The target is the bacterial molybdopterin synthase sulfur carrier subunit: MKIRIKAFASVRELCGFDEKELTVSEGITVRELLRQMKKNYRPLEELDGTLLFAVNEKYCAVDTPLADEDVLAIFPPVSGG

We start from this antibody Fv, numbered sequentially along each chain, with H: and L: marking its heavy and light residues and target residues unprefixed: VH: QVQLLESGAVLARPGTSVKISCKASGFDIRYYMIHWVKQRPGQGLEWIGGNRFAYNLPMYDPKFQGRVTITADTSTSTVFMELSSLRSEDTAVYYCARMELGDLLYWGQGTLVTVSS VL: DIQMTQSPSSLSASVGDRVTITCKASQDIDNFLSWYQQKPEKAPKSLIYYTKTLVDGVPSRFSGSGSGTDYTLTISSLQPEDFATYYCLQTEDDPYTFGGGTKVEIK

Every structure here is computed, and every binding outcome is a prediction from a modeled interface rather than a measurement.

Our first mutant is H:L101I/L:D30L. H:L101 rests against L22, Q36 and M37, and L:D30 forms a salt bridge with R35. Predicted affinity is far lower than the starting design's. No reliable pose emerges, so we can only suspect the lost charge pair or the altered branching at H:101.

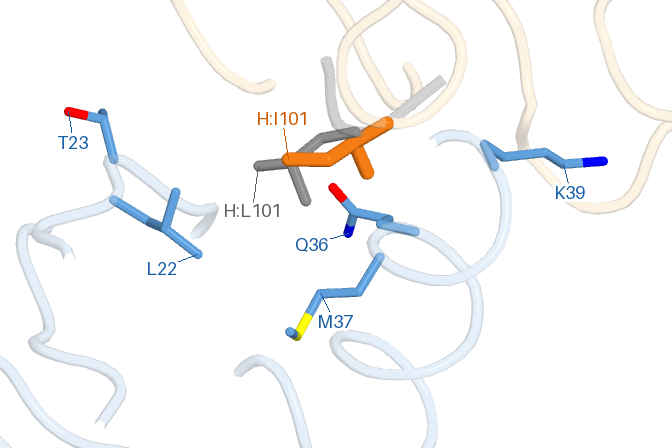
H:L101I is overlaid on the earlier pose near L22, Q36 and M37, with the old side chain gray, the new orange and target residues blue. In every panel, a dashed line is a polar contact in that particular model; the text goes by what most predictions agree on, which may be fewer bonds.

Next comes H:Y31E/H:Y32N/H:G102R. H:Y31 lies against C15 and G16, H:Y32 hydrogen-bonds to K20 and touches N40, and H:G102 grazes Q36 and K39. This is expected to reduce affinity greatly. Again the pose is uncertain; removing two rings and crowding a glycine site could both contribute.

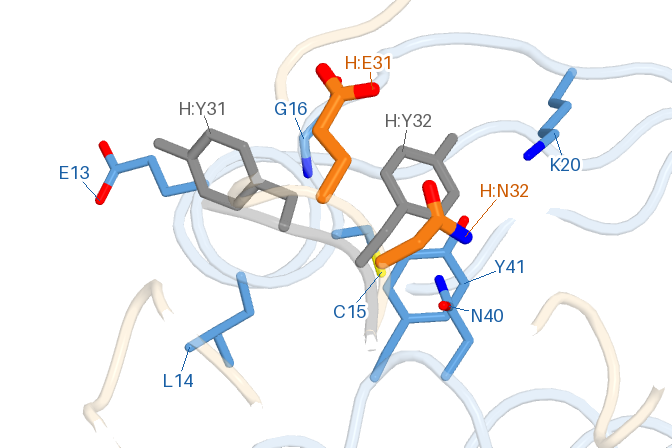
H:Y31E/H:Y32N is overlaid on the earlier pose near C15, G16, K20 and N40.

H:R52W replaces an arginine that hydrogen-bonds to the L14 backbone and touches P43. The swap is predicted to be tolerated, with little change, and we keep the starting design. Tryptophan covers Y41, R42 and P43 but loses the hydrogen bond, perhaps an even trade.

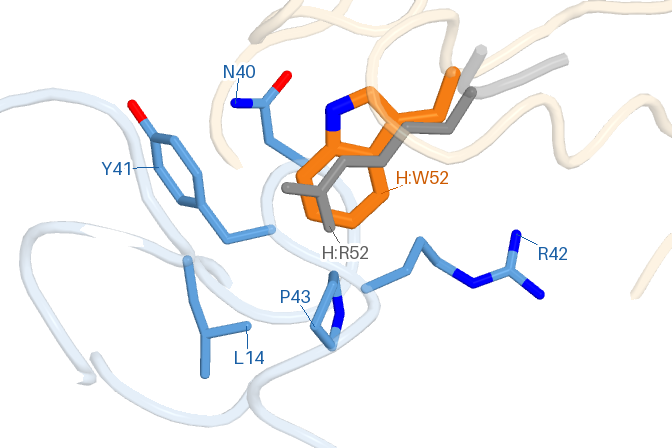
H:R52W is shown with L14, Y41, R42 and P43.

Now take H:Y32E/H:L101Q/L:L54V. The first two positions face K20 and N40, and L22, Q36 and M37, respectively, while L:L54 only brushes T23. The mutant comes out ahead in the prediction and becomes the best design so far. H:E32 forms a salt bridge with K20 and hydrogen-bonds to N40 and Y41. H:Q101 stays against L22 and adds hydrogen bonds to Q36 and the T23 backbone, while L:V54 remains peripheral. Better polar pairing is plausible, though we cannot divide the credit.

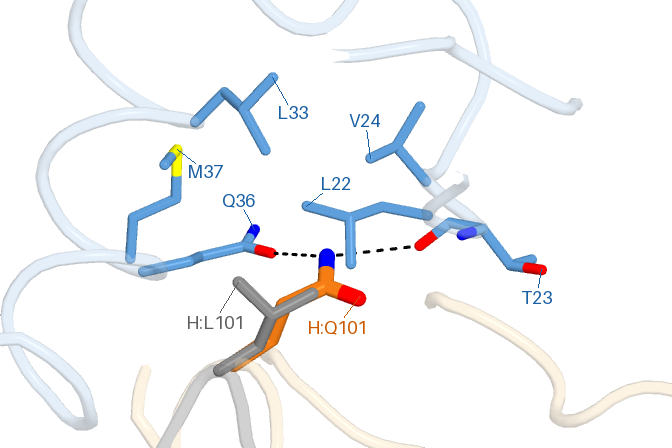
H:L101Q is shown with L22, T23, Q36 and M37.

On that background we try H:N56S/H:L57D. H:N56 has no lasting target contact, and H:L57 just reaches P43. Predicted affinity is much higher, and both mutations carry forward. H:S56 still makes no steady contact, but H:D57 forms a salt bridge with R42, the likeliest source of the gain.

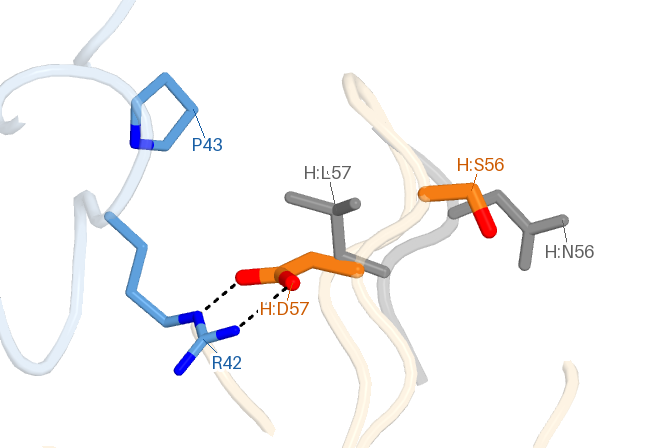
H:N56S/H:L57D is shown with R42 and P43.

Over on the light chain, we have L:Y50T/L:K52S. L:Y50 hydrogen-bonds to the target's E32 and R35 and leans on E32 and Q36; L:K52 touches S25. The pair is predicted to be very damaging. Threonine keeps only Q36, and serine hardly reaches S25, so these side chains seem too short.

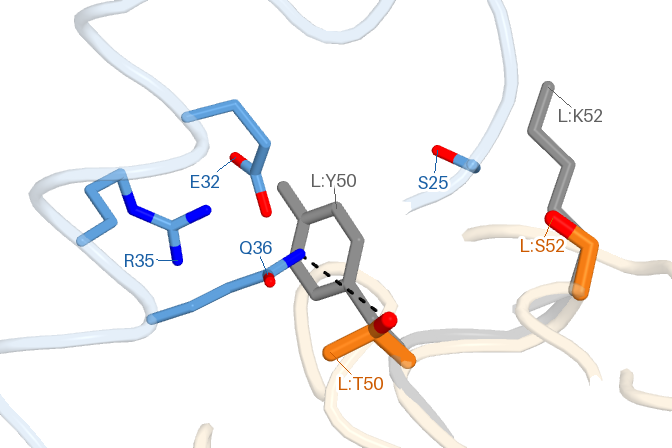
L:Y50T/L:K52S is shown with S25, E32, R35 and Q36 of the target.

H:R52Y returns us to the arginine bonded to the L14 backbone. It is expected to enhance affinity, making this the best design so far. Tyrosine keeps that hydrogen bond while packing against N40, Y41 and P43. It apparently combines the ring contact tryptophan offers with the bond tryptophan loses.

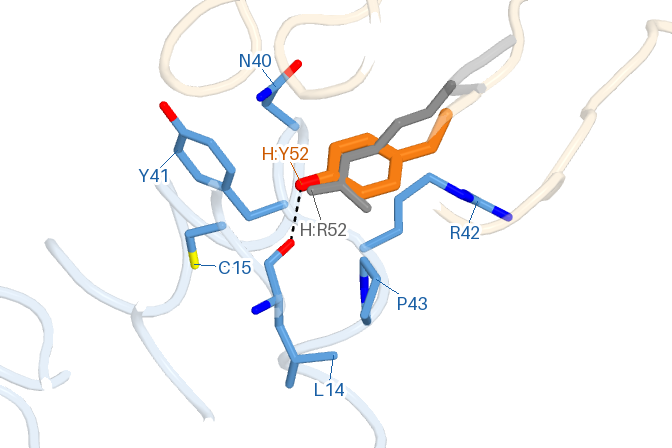
H:R52Y is shown with L14, N40, Y41 and P43.

Consider H:E32Q/H:Y52M/L:T53L. H:E32 engages K20, N40 and Y41; H:Y52 spans L14, N40, Y41 and P43; L:T53 touches T23 and V24 and bonds to the S25 backbone. This mutant falls far behind in the prediction. Glutamine only skims its neighbors, methionine keeps just Y41, and leucine touches V24 and S25 without the bond. Polar contacts vanish at all three sites, which probably adds up.

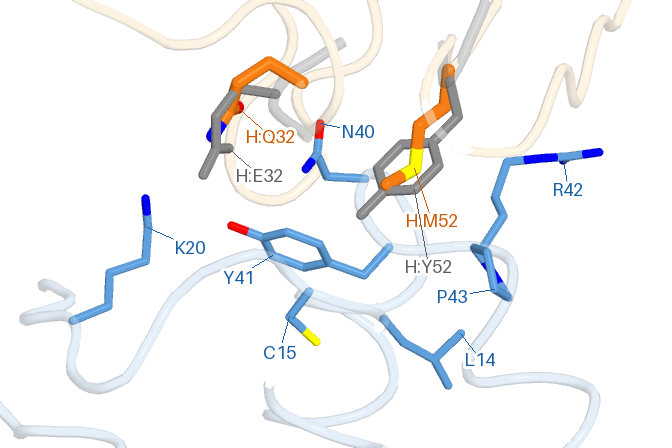
H:E32Q/H:Y52M is shown with L14, K20, N40, Y41 and P43.

H:D57Y changes only the aspartate paired with R42. Predicted affinity is lower. The ring still lies against R42, but the salt bridge is gone, suggesting that charge matters more here than bulk.

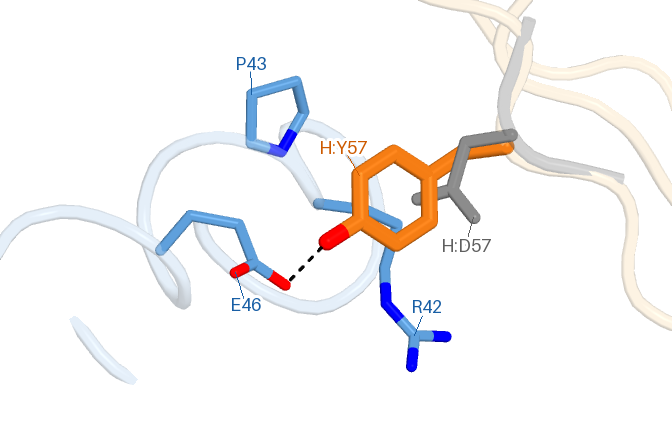
H:D57Y is shown with R42, P43 and E46.

H:Y31F/H:D57Y combines that mutation with one at H:Y31, which now covers L14, C15 and G16 and bonds to N40 through its own backbone. The combination is expected to hurt. Phenylalanine preserves those contacts, and H:Y57 adds a hydrogen bond to E46. The missing salt bridge may be explanation enough, since H:D57Y alone has a similar outcome.

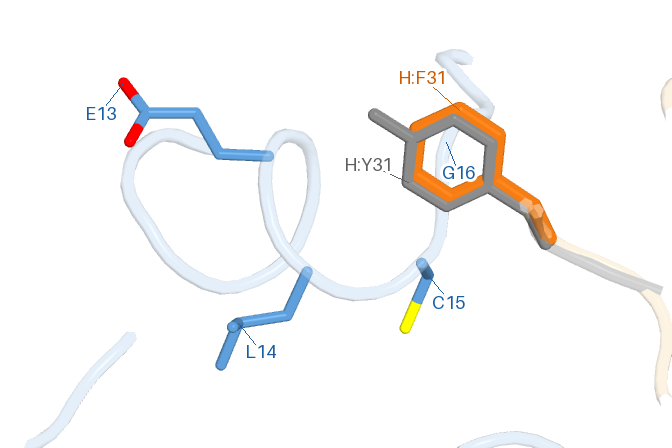
H:Y31F is shown with E13, L14, C15 and G16.

H:Y31T/H:D57Y/L:D30E varies the same two sites plus L:D30, the partner of R35. Predicted affinity drops sharply. L:E30 preserves the R35 contacts, but threonine no longer reaches L14, H:57 again lacks its salt bridge, and H:Q101 loses its bond to T23. New light-chain contacts with R42 apparently cannot compensate.

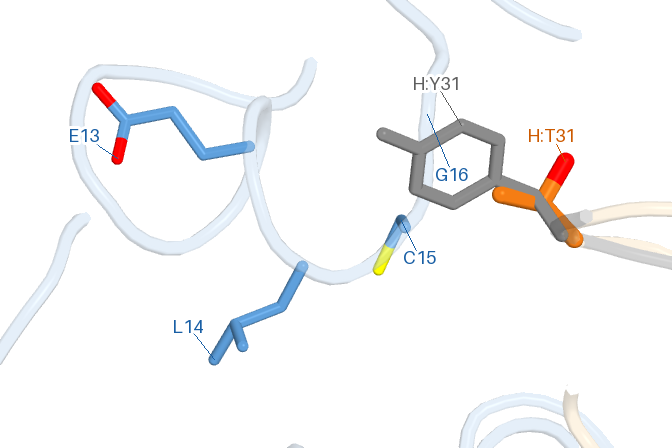
H:Y31T is shown with E13, L14, C15 and G16.

In H:E32S/L:Y49P, we replace the glutamate serving K20, N40 and Y41, and a framework tyrosine bonded to the T23 backbone. The mutant comes out behind in the prediction. Serine barely reaches N40, and proline makes no steady contact. H:E100 picks up a salt bridge with K20, seemingly too little to offset the losses.

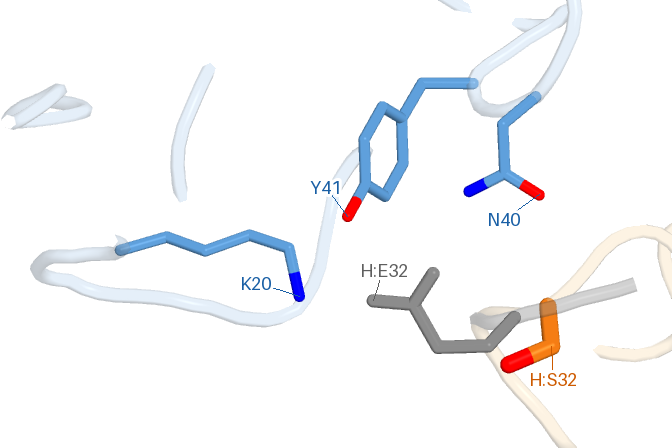
H:E32S is shown with K20, N40 and Y41.

H:Y31Q/L:F32W alters two rings, one over L14, C15 and G16, the other against R35, Q36 and K39. A large reduction in affinity is expected. With no dependable pose, we cannot tell whether removing one ring or enlarging the other is responsible.

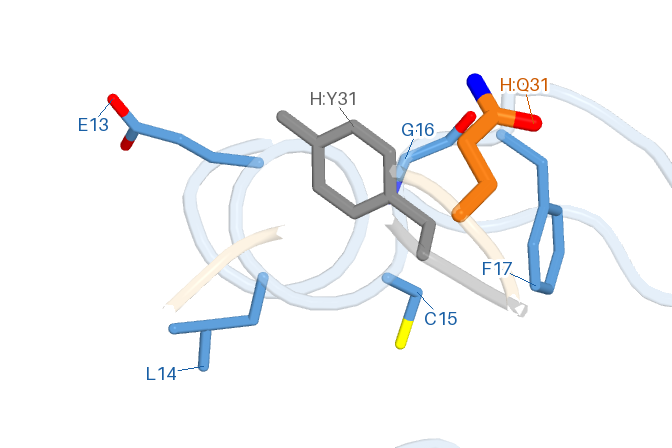
H:Y31Q is overlaid on the earlier pose near L14, C15 and G16.

L:D30S/L:F32P changes the aspartate paired with R35 and its neighboring phenylalanine, which lies along R35, Q36 and K39. This is predicted to be damaging. Serine has no steady contact and proline only grazes K39, so the likely cost is this loop's hold on the target helix.

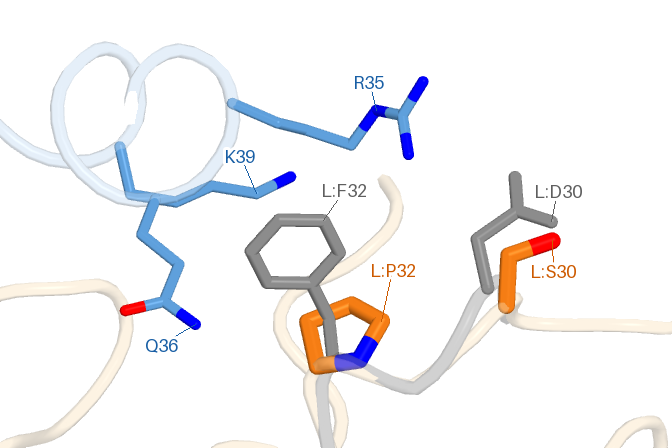
L:D30S/L:F32P is shown with R35, Q36 and K39.

Now H:M33P/L:T53I. H:M33 touches N40 and R42, and its backbone hydrogen-bonds to N40; L:T53 sits by T23 and V24, bonded to the S25 backbone. Predicted affinity is far lower. Proline keeps only packing with N40, and isoleucine touches V24 and S25. Proline lacks a backbone NH and isoleucine a hydroxyl, which may explain why both hydrogen bonds disappear.

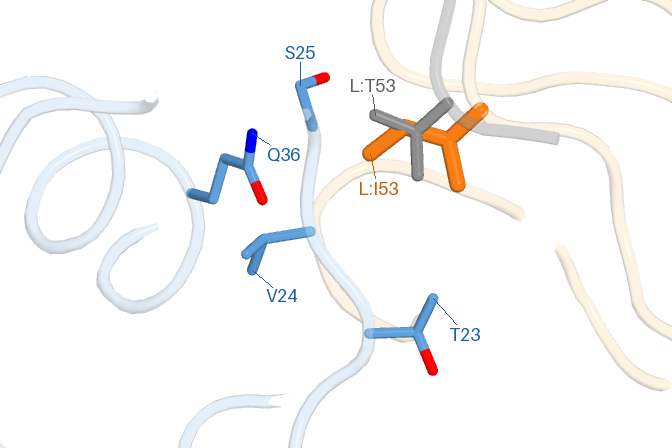
L:T53I is shown with T23, V24 and S25.

H:M33S changes that methionine at N40 and R42 by itself. It is expected to reduce affinity. The backbone bond to N40 survives, but the R42 contact goes, and neighboring H:Y31 and H:E32 lose contacts too. Methionine's length may help seat the whole loop.

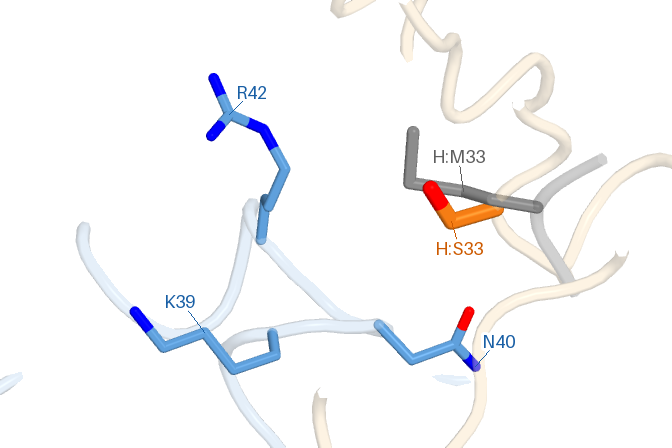
H:M33S is shown with K39, N40 and R42.

H:Y31D/H:G102P replaces the ring over L14, C15 and G16 and the glycine near Q36 and K39. The prediction puts it far behind. No trustworthy pose results; lost ring packing and a constrained H3 loop are both possible causes.

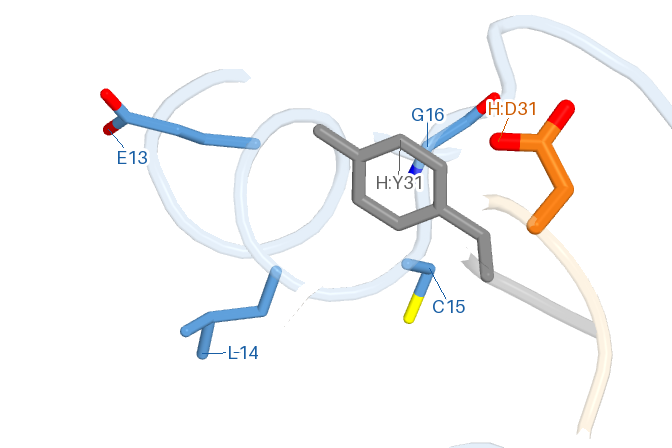
H:Y31D is overlaid on the earlier pose near L14, C15 and G16.

The best design overall carries H:Y32E/H:R52Y/H:N56S/H:L57D/H:L101Q/L:L54V. Its modeled interface is confident, and its predicted affinity is far higher than at the start: VH: QVQLLESGAVLARPGTSVKISCKASGFDIRYEMIHWVKQRPGQGLEWIGGNYFAYSDPMYDPKFQGRVTITADTSTSTVFMELSSLRSEDTAVYYCARMEQGDLLYWGQGTLVTVSS VL: DIQMTQSPSSLSASVGDRVTITCKASQDIDNFLSWYQQKPEKAPKSLIYYTKTVVDGVPSRFSGSGSGTDYTLTISSLQPEDFATYYCLQTEDDPYTFGGGTKVEIK

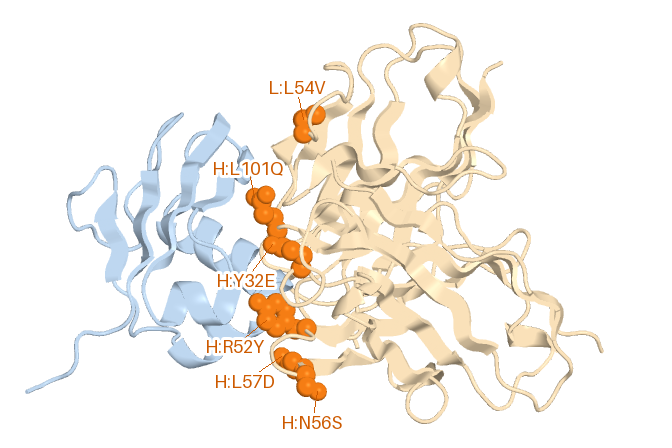
The final complex shows the target in pale blue, the binder in pale orange and the changed side chains as orange spheres.

So what does this target want? The predictions favor acidic side chains facing its basic ones: H:D57 at R42 most clearly, along with H:E32 at K20 and L:D30 at R35. They favor tyrosine at H:52, where one residue can both pack and reach the L14 backbone, and methionine at H:33 over N40 and R42. With less certainty, because these sites change only alongside others, they favor rings at H:31, L:32, L:49 and L:50, and hydrogen-bonding side chains at H:101 and L:53.

They argue against removing those charges, shortening the side chains that span the target's surface, or trading a hydrogen bond for hydrophobic bulk at L:53. Every mutant that introduces proline or replaces H:G102 also falls behind in the prediction, though always with another mutation present.